Biochemist: The target is bacterial thioredoxin: MTENLTKETFLEKVFNYEKNKEWTFEGEIPAIIDFYADWCGPCKSLAPIIEDLSNEYEGKVSIYKVDTEAQQELAAAFGIRSIPSMLFCPQNDEPQMAHGALPKTQIEQIIKDVLKVEK

The starting nanobody, numbered sequentially along its chain, is: QVQLQESGGGLVQPGGSLRLSCAASGFTFSDAFMSWVRQAPEKGLEWVSTISYDGTFKYYKDSVKGRFTVSRDNAKNTLYLQMNSLKPEDAAQYYCARRRPGPGILIFRADDLRGQGTQVTVSS

Here is the predicted structure of the unmutated complex.
Amino acid sequence: MTENLTKETFLEKVFNYEKNKEWTFEGEIPAIIDFYADWCGPCKSLAPIIEDLSNEYEGKVSIYKVDTEAQQELAAAFGIRSIPSMLFCPQNDEPQMAHGALPKTQIEQIIKDVLKVEK
Amino acid sequence: QVQLQESGGGLVQPGGSLRLSCAASGFTFSDAFMSWVRQAPEKGLEWVSTISYDGTFKYYKDSVKGRFTVSRDNAKNTLYLQMNSLKPEDAAQYYCARRRPGPGILIFRADDLRGQGTQVTVSS
């Protein structure tokens, strides 16, 4: 099951940009944030993949969702100009953004390469 | 060097309208997301609206949706905010801000502001 973040829970679990000038990841394990909207067809295709990955990486990667229609401040803060977009948040490095509905195997490769997590 | 000059503020009655402008120079305006932020006395900065580089995506704070419209004219390097149905809680110093290039998060901080802002006052 994937949690939908609000601005408040994003600040708590990912990055408190109200308190910190520079990226400071709040989580204890790497995270992925899926920026989506209900009207977005490719987002709907990605959703079951995200749910599978959340189960498969439980305890190793936290996978969250952000509804860009409900959380417009967050969408604006990340300059979201296409959906879906995924933010990959490693423990000790700057986050990276991927755009579009990627195949599961490609997301797994990014998890390995950027987040440094094996299945 | 980045320069942003806000204008168009003033005193209006509740329900009134104002159109703010932000003249930009010192960077490629058409490559940047632009934002409006505001600050009331004794309060922190508050995000109001953001517009994508070509104007195709517009984001608004919930409390201003339906009343404010952000727009841009890339040929004139100018950002606008049409404010209708103004309320006392909209009174603030309004600033425009550029989203910094790169993969980072747009940060709404005083040291990211480049202009003096323009005052909007709403009084009965």

Structural biologist: Every structure, gain, loss and tie we discuss is computed rather than measured.

Biochemist: Does the nanobody with Y53F, Y59T and I105Q bind less well than the starting design?

Structural biologist: Yes, it is predicted to, with no reliable pose. Originally, Y53 rests against target R81, Y59 hydrogen-bonds to the backbone of target I80, and I105 sits among target F15, W23 and F78. Polar glutamine may suit that aromatic patch poorly, but the mutations cannot be separated. The start remains the working design.

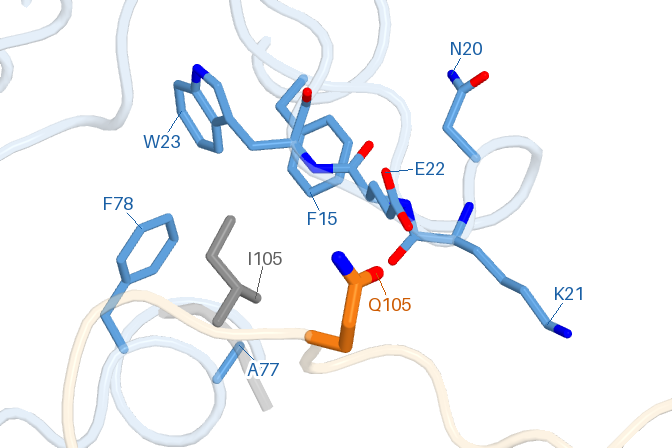
I105Q overlaid on the earlier pose, with the old side chain gray, the new one orange and target residues, including F15, W23 and F78, blue. Each close-up shows one of several predicted models, with close polar atoms joined by dashes; the description keeps to bonds found in a majority of the models.

Biochemist: Does Y59D alone improve binding?

Structural biologist: No, predicted binding falls, so it is dropped. Besides making its hydrogen bond, the tyrosine lies against target Q72, A75 and A76. The variant has no dependable placement; aspartate is probably too short and polar to do either job.

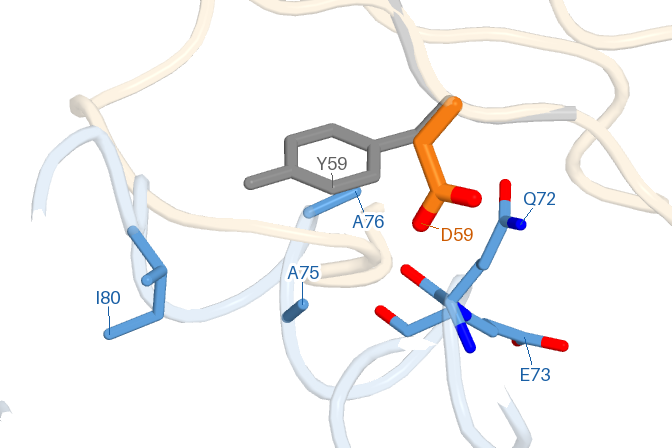
Y59D overlaid on the earlier pose, with target Q72, A75, A76 and I80.

Biochemist: True or false: F57D with R99N would favor binding.

Structural biologist: False; the pair is expected to disfavor it. In the working design, F57 leans on target R81, and R99 hydrogen-bonds to the backbone of target A77. Shorter replacements may lose that reach, though their positions are uncertain.

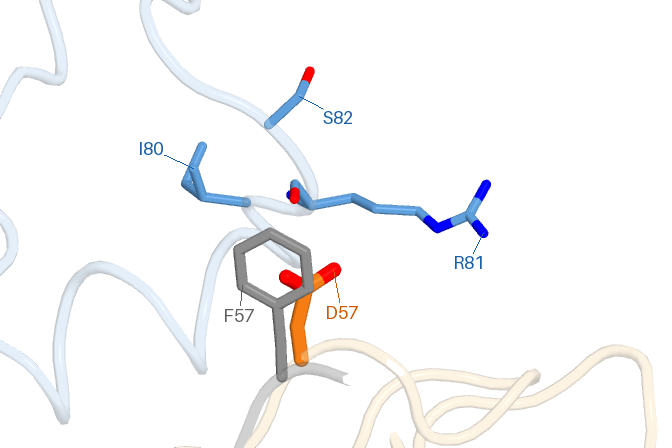
F57D with target I80, R81 and S82.

Biochemist: In what direction, if any, would F57H with G104I move binding?

Structural biologist: Downward, by prediction, and no convincing complex emerges. Histidine may cover target R81 less well. G104 only grazes target A77, but isoleucine could restrict its loop, CDR3.

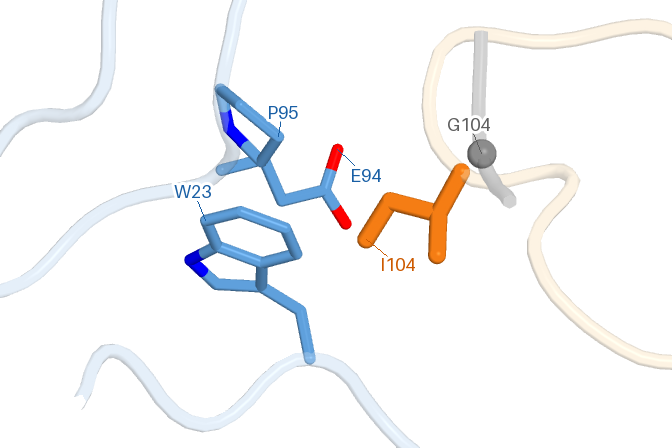
G104I with target W23, E94 and P95.

Biochemist: Do F33Q, Y59V and L106W undermine what the working design does well?

Structural biologist: Yes, modelled binding weakens. F33 normally contacts target G79 and R81, while L106 pairs backbones with target A77. The new contacts are unresolved. Losing Y59 hurts in the earlier single mutation, so it may contribute here.

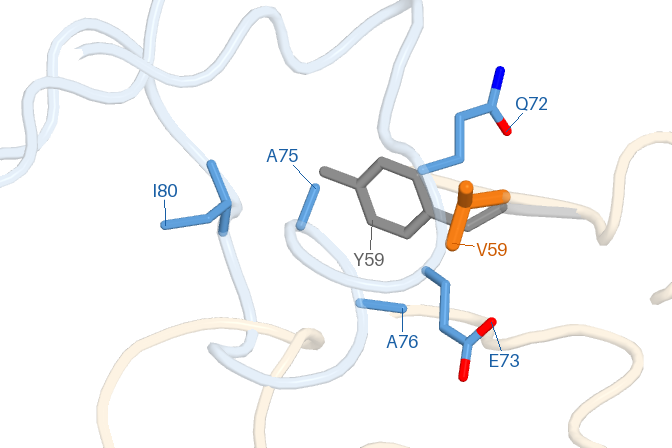
Y59V overlaid on the earlier pose, with target Q72, A75, A76 and I80.

Biochemist: Would I107R make a stronger or weaker candidate?

Structural biologist: Weaker, the prediction suggests, so we still keep the start. I107 only brushes target K21. Arginine might repel that lysine, but there is no trustworthy pose to confirm it.

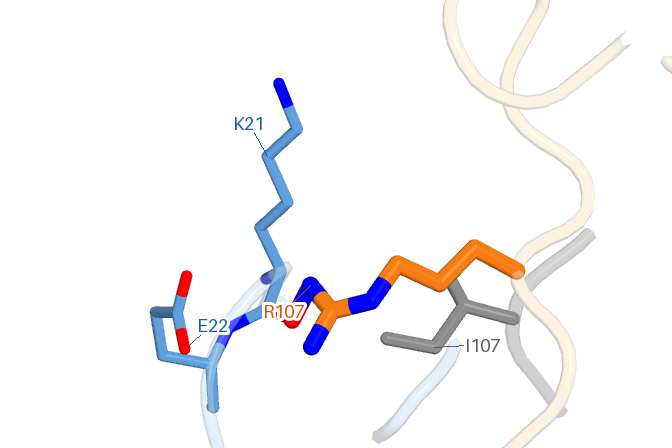
I107R with target K21 and E22.

Biochemist: Does the variant with A32Y, I105P and R109H bind less well?

Structural biologist: No, it is predicted to bind better and becomes the working design. P105 keeps isoleucine's contacts with target F15, W23 and F78 and adds Y17 and A77. H109 touches target K21 as arginine does, and neither residue at binder position 32 makes a lasting contact. Proline's ring often sits well against aromatics, a plausible explanation that this step does not isolate.

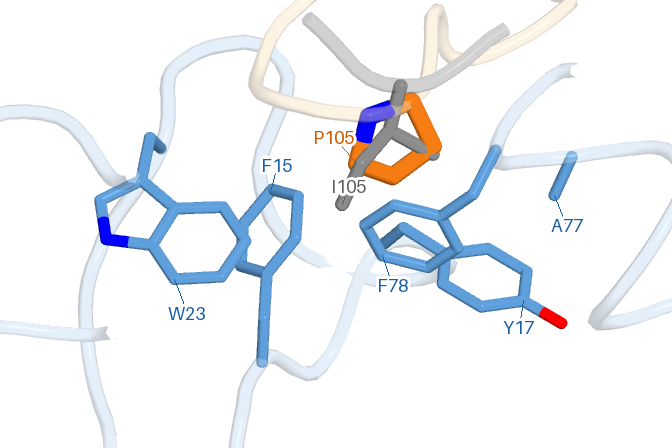
I105P with target F15, Y17, W23, A77 and F78.

Biochemist: Does adding R99T and P103E improve binding?

Structural biologist: No, predicted binding stays about the same, and neither is kept. T99 gives up arginine's hydrogen bond to target A77 and its contact with F78, while E103 loses proline's contact with target P95. Binder L106 settles against target A77, perhaps compensating.

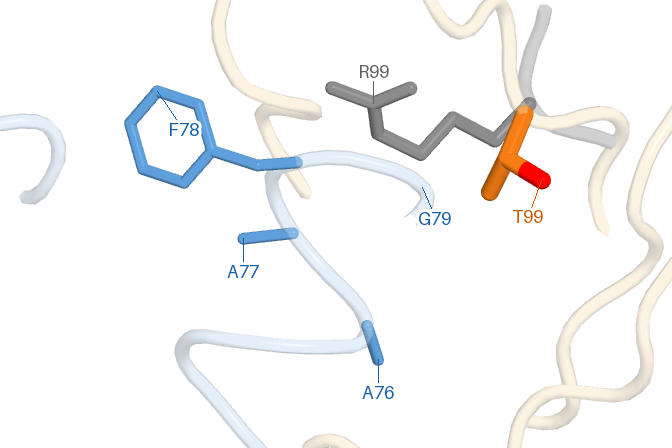
R99T with target A76, A77, F78 and G79.

Biochemist: True or false: R99V with P105V would favor binding.

Structural biologist: False; computed binding declines, with no clear pose. Since the previous step tolerates losing R99's contacts, I suspect the loss of proline from the target's aromatic patch, though valine at 99 could carry its own cost.

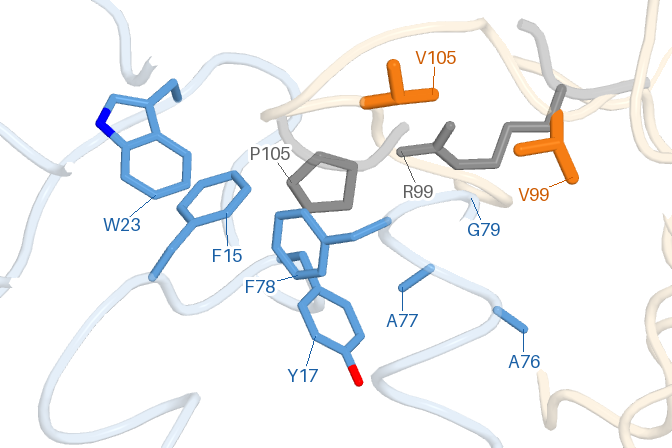
P105V and R99V with target F15, Y17, W23, A77 and F78.

Biochemist: Which way, if any, would T50Y, F57N and P105M move binding?

Structural biologist: Sharply downward, in the prediction. The original residues touch target A76, R81 and the aromatic patch, respectively, so three contact areas change together. Tyrosine may crowd target A76, but the variant cannot be placed reliably.

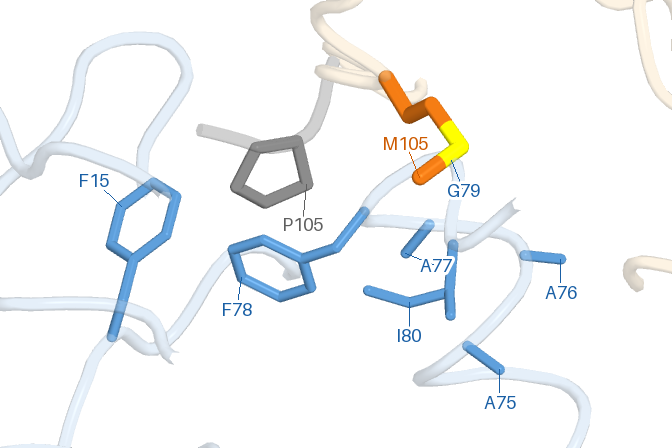
P105M overlaid on the earlier pose, with target F15, A77 and F78.

Biochemist: Do T50F and H109I undermine the working design?

Structural biologist: Yes, predicted binding falls steeply, leaving no credible pose. T50 ordinarily meets target A76, and H109 meets target K21. Both aromatic replacements at 50 accompany large losses, which suggests limited room, although neither comes alone.

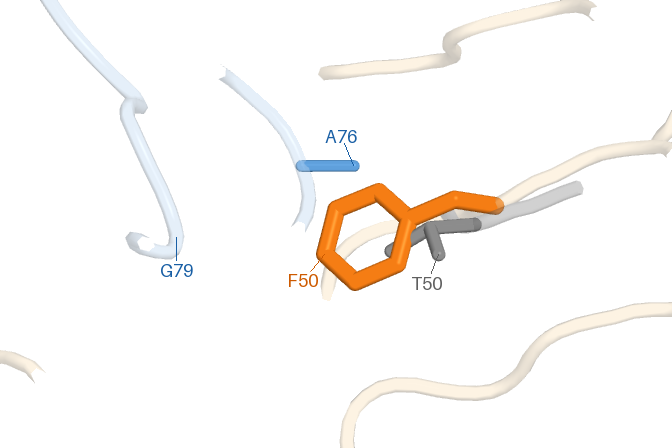
T50F with target A76 and G79.

Biochemist: Would F33L, Y59H and P103L give a stronger or weaker candidate?

Structural biologist: Much weaker, as modelled. The mutations alter F33's surface against target G79 and R81, Y59's against the target helix, and P103's against target P95. The new arrangement is uncertain, but histidine probably cannot match tyrosine's reach to target I80.

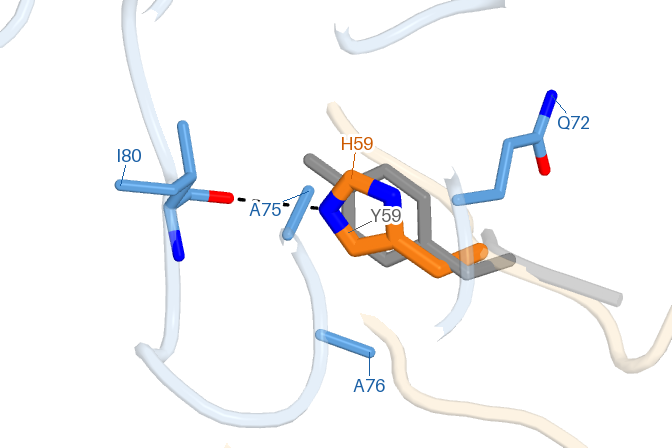
Y59H with target Q72, A75, A76 and I80.

Biochemist: Does the variant with R99D, P103S and P105S bind less well?

Structural biologist: Yes, far less well by prediction, and without a settled pose. The arginine that bonds to target A77 goes, as do the prolines against target P95 and the aromatic patch. Two serines could loosen the loop and offer less nonpolar surface.

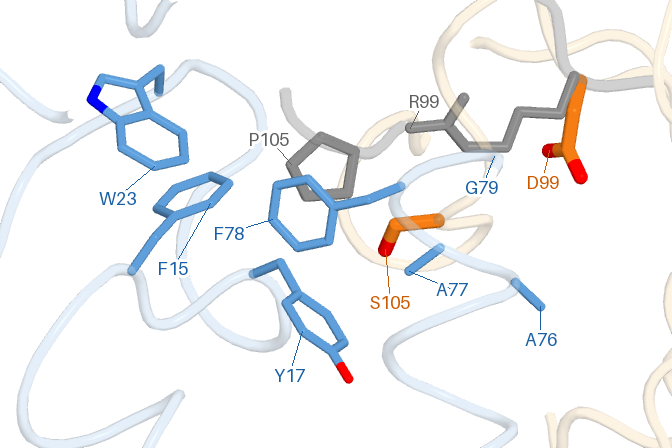
P105S and R99D overlaid on the earlier pose, with target F15, Y17, W23, A77 and F78.

Biochemist: Do L106I and D111M improve binding?

Structural biologist: No, it is expected to worsen. In the working design, L106 and D111 only skim target A77 and K21, respectively, and the variant's placement is unclear. The contacts do not explain this loss.

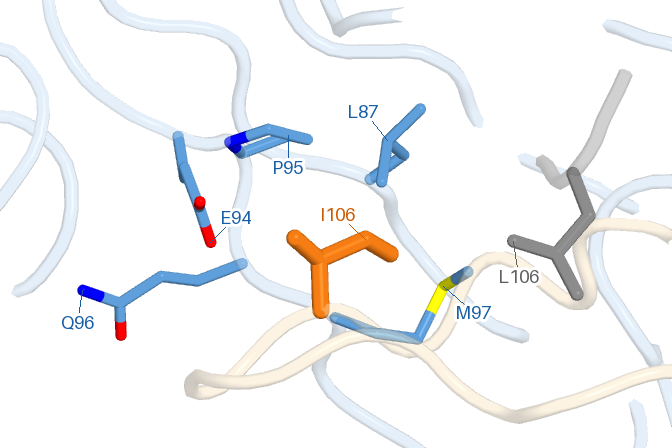
L106I overlaid on the earlier pose, with target L87, P95 and M97.

Biochemist: True or false: Y53D with L106Y would favor binding.

Structural biologist: True, according to the prediction, and both join the working design. D53 replaces tyrosine's packing against target R81 with a salt bridge, pairing opposite charges. Y106 turns leucine's glancing contact with target A77 into a hydrogen bond between backbones, so its side chain may help indirectly by positioning the loop. Either mutation could supply the gain.

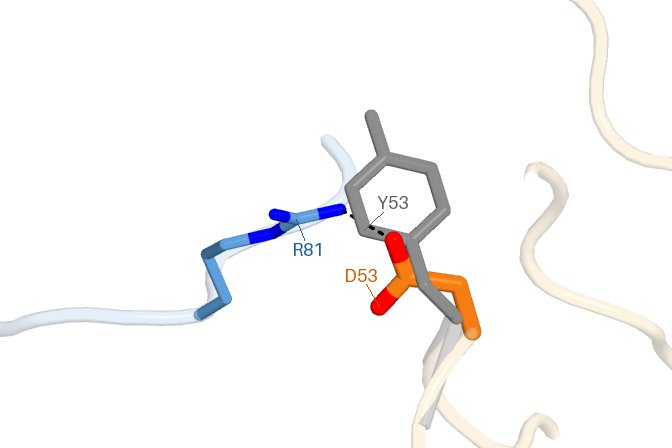
Y53D with target R81.

Biochemist: In what direction, if any, would F108P move binding?

Structural biologist: Upward, as computed, so it is carried forward. Neither residue at 108 contacts the target consistently. However, binder I107 gains packing against target A77, while binder R99 loses a hydrogen bond to the backbone of target F78. Proline restricts the backbone, so I infer a helpful change in loop shape.

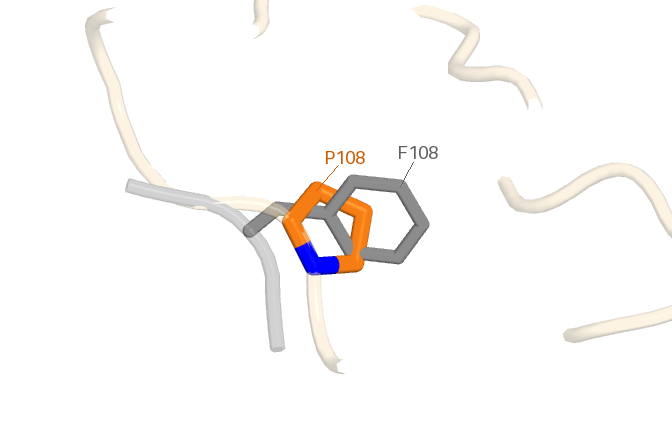
F108P, with no target residue close enough to be drawn.

Biochemist: Do R99D and G104F undermine that working design?

Structural biologist: Yes, predicted binding drops, and both are discarded. D99 loses arginine's hydrogen bond to target A77 and its contact with G79. Where glycine lightly touches target A77 and F78, F104 lies against target W23, E94 and P95. The added packing may fail to offset aspartate's cost, or may itself strain the loop.

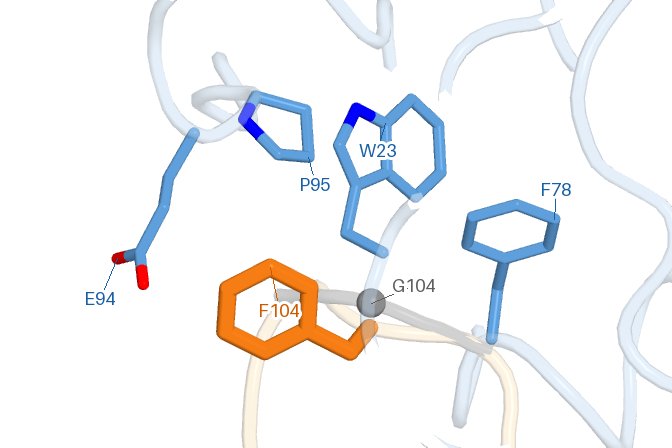
G104F with target W23, F78, E94 and P95.

Biochemist: Which design is best overall?

Structural biologist: The one carrying A32Y, Y53D, I105P, L106Y, F108P and R109H. It is predicted to bind far better than the start, with moderate confidence in its interface.

Its sequence is: QVQLQESGGGLVQPGGSLRLSCAASGFTFSDYFMSWVRQAPEKGLEWVSTISDDGTFKYYKDSVKGRFTVSRDNAKNTLYLQMNSLKPEDAAQYYCARRRPGPGPYIPHADDLRGQGTQVTVSS

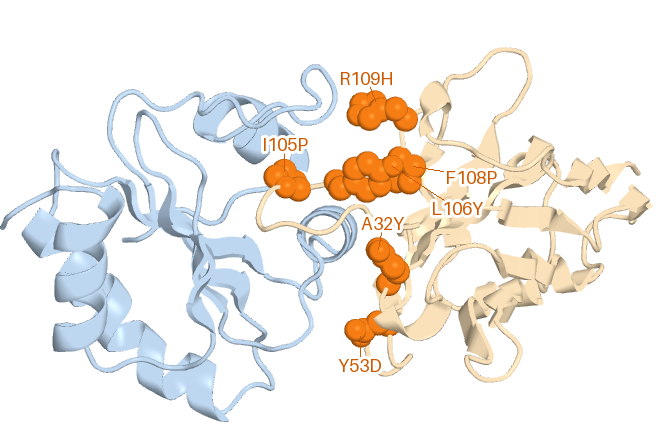
The whole final complex, with the target pale blue, the binder pale orange and side chains that differ from the start as orange spheres.

Biochemist: What does this target want from a binder?

Structural biologist: Along the target helix around Q72 to A76, the predictions favor tyrosine at binder position 59, which supplies both packing and a hydrogen bond, and probably a small residue at 50. Binder W47 and Y60 also contact this helix but are never varied. Around target R81, they favor the binder's aromatic F33 and F57 together with an acidic residue at 53.

For the target's aromatic patch of F15, Y17, W23 and F78, they favor a compact nonpolar proline at binder position 105, with another at 108 apparently shaping the loop. The backbone of target A77 hydrogen-bonds with binder Y106 and R99, though that arginine is dispensable in one combination. Target K21 meets binder H109 and forms a salt bridge with binder D111.

The predictions argue most directly against aspartate at binder position 59 and arginine at 107. Less certainly, because those mutations come in groups, they disfavor bulky rings at 50, replacing F33 or F57, aspartate at 99 and polar side chains at 105.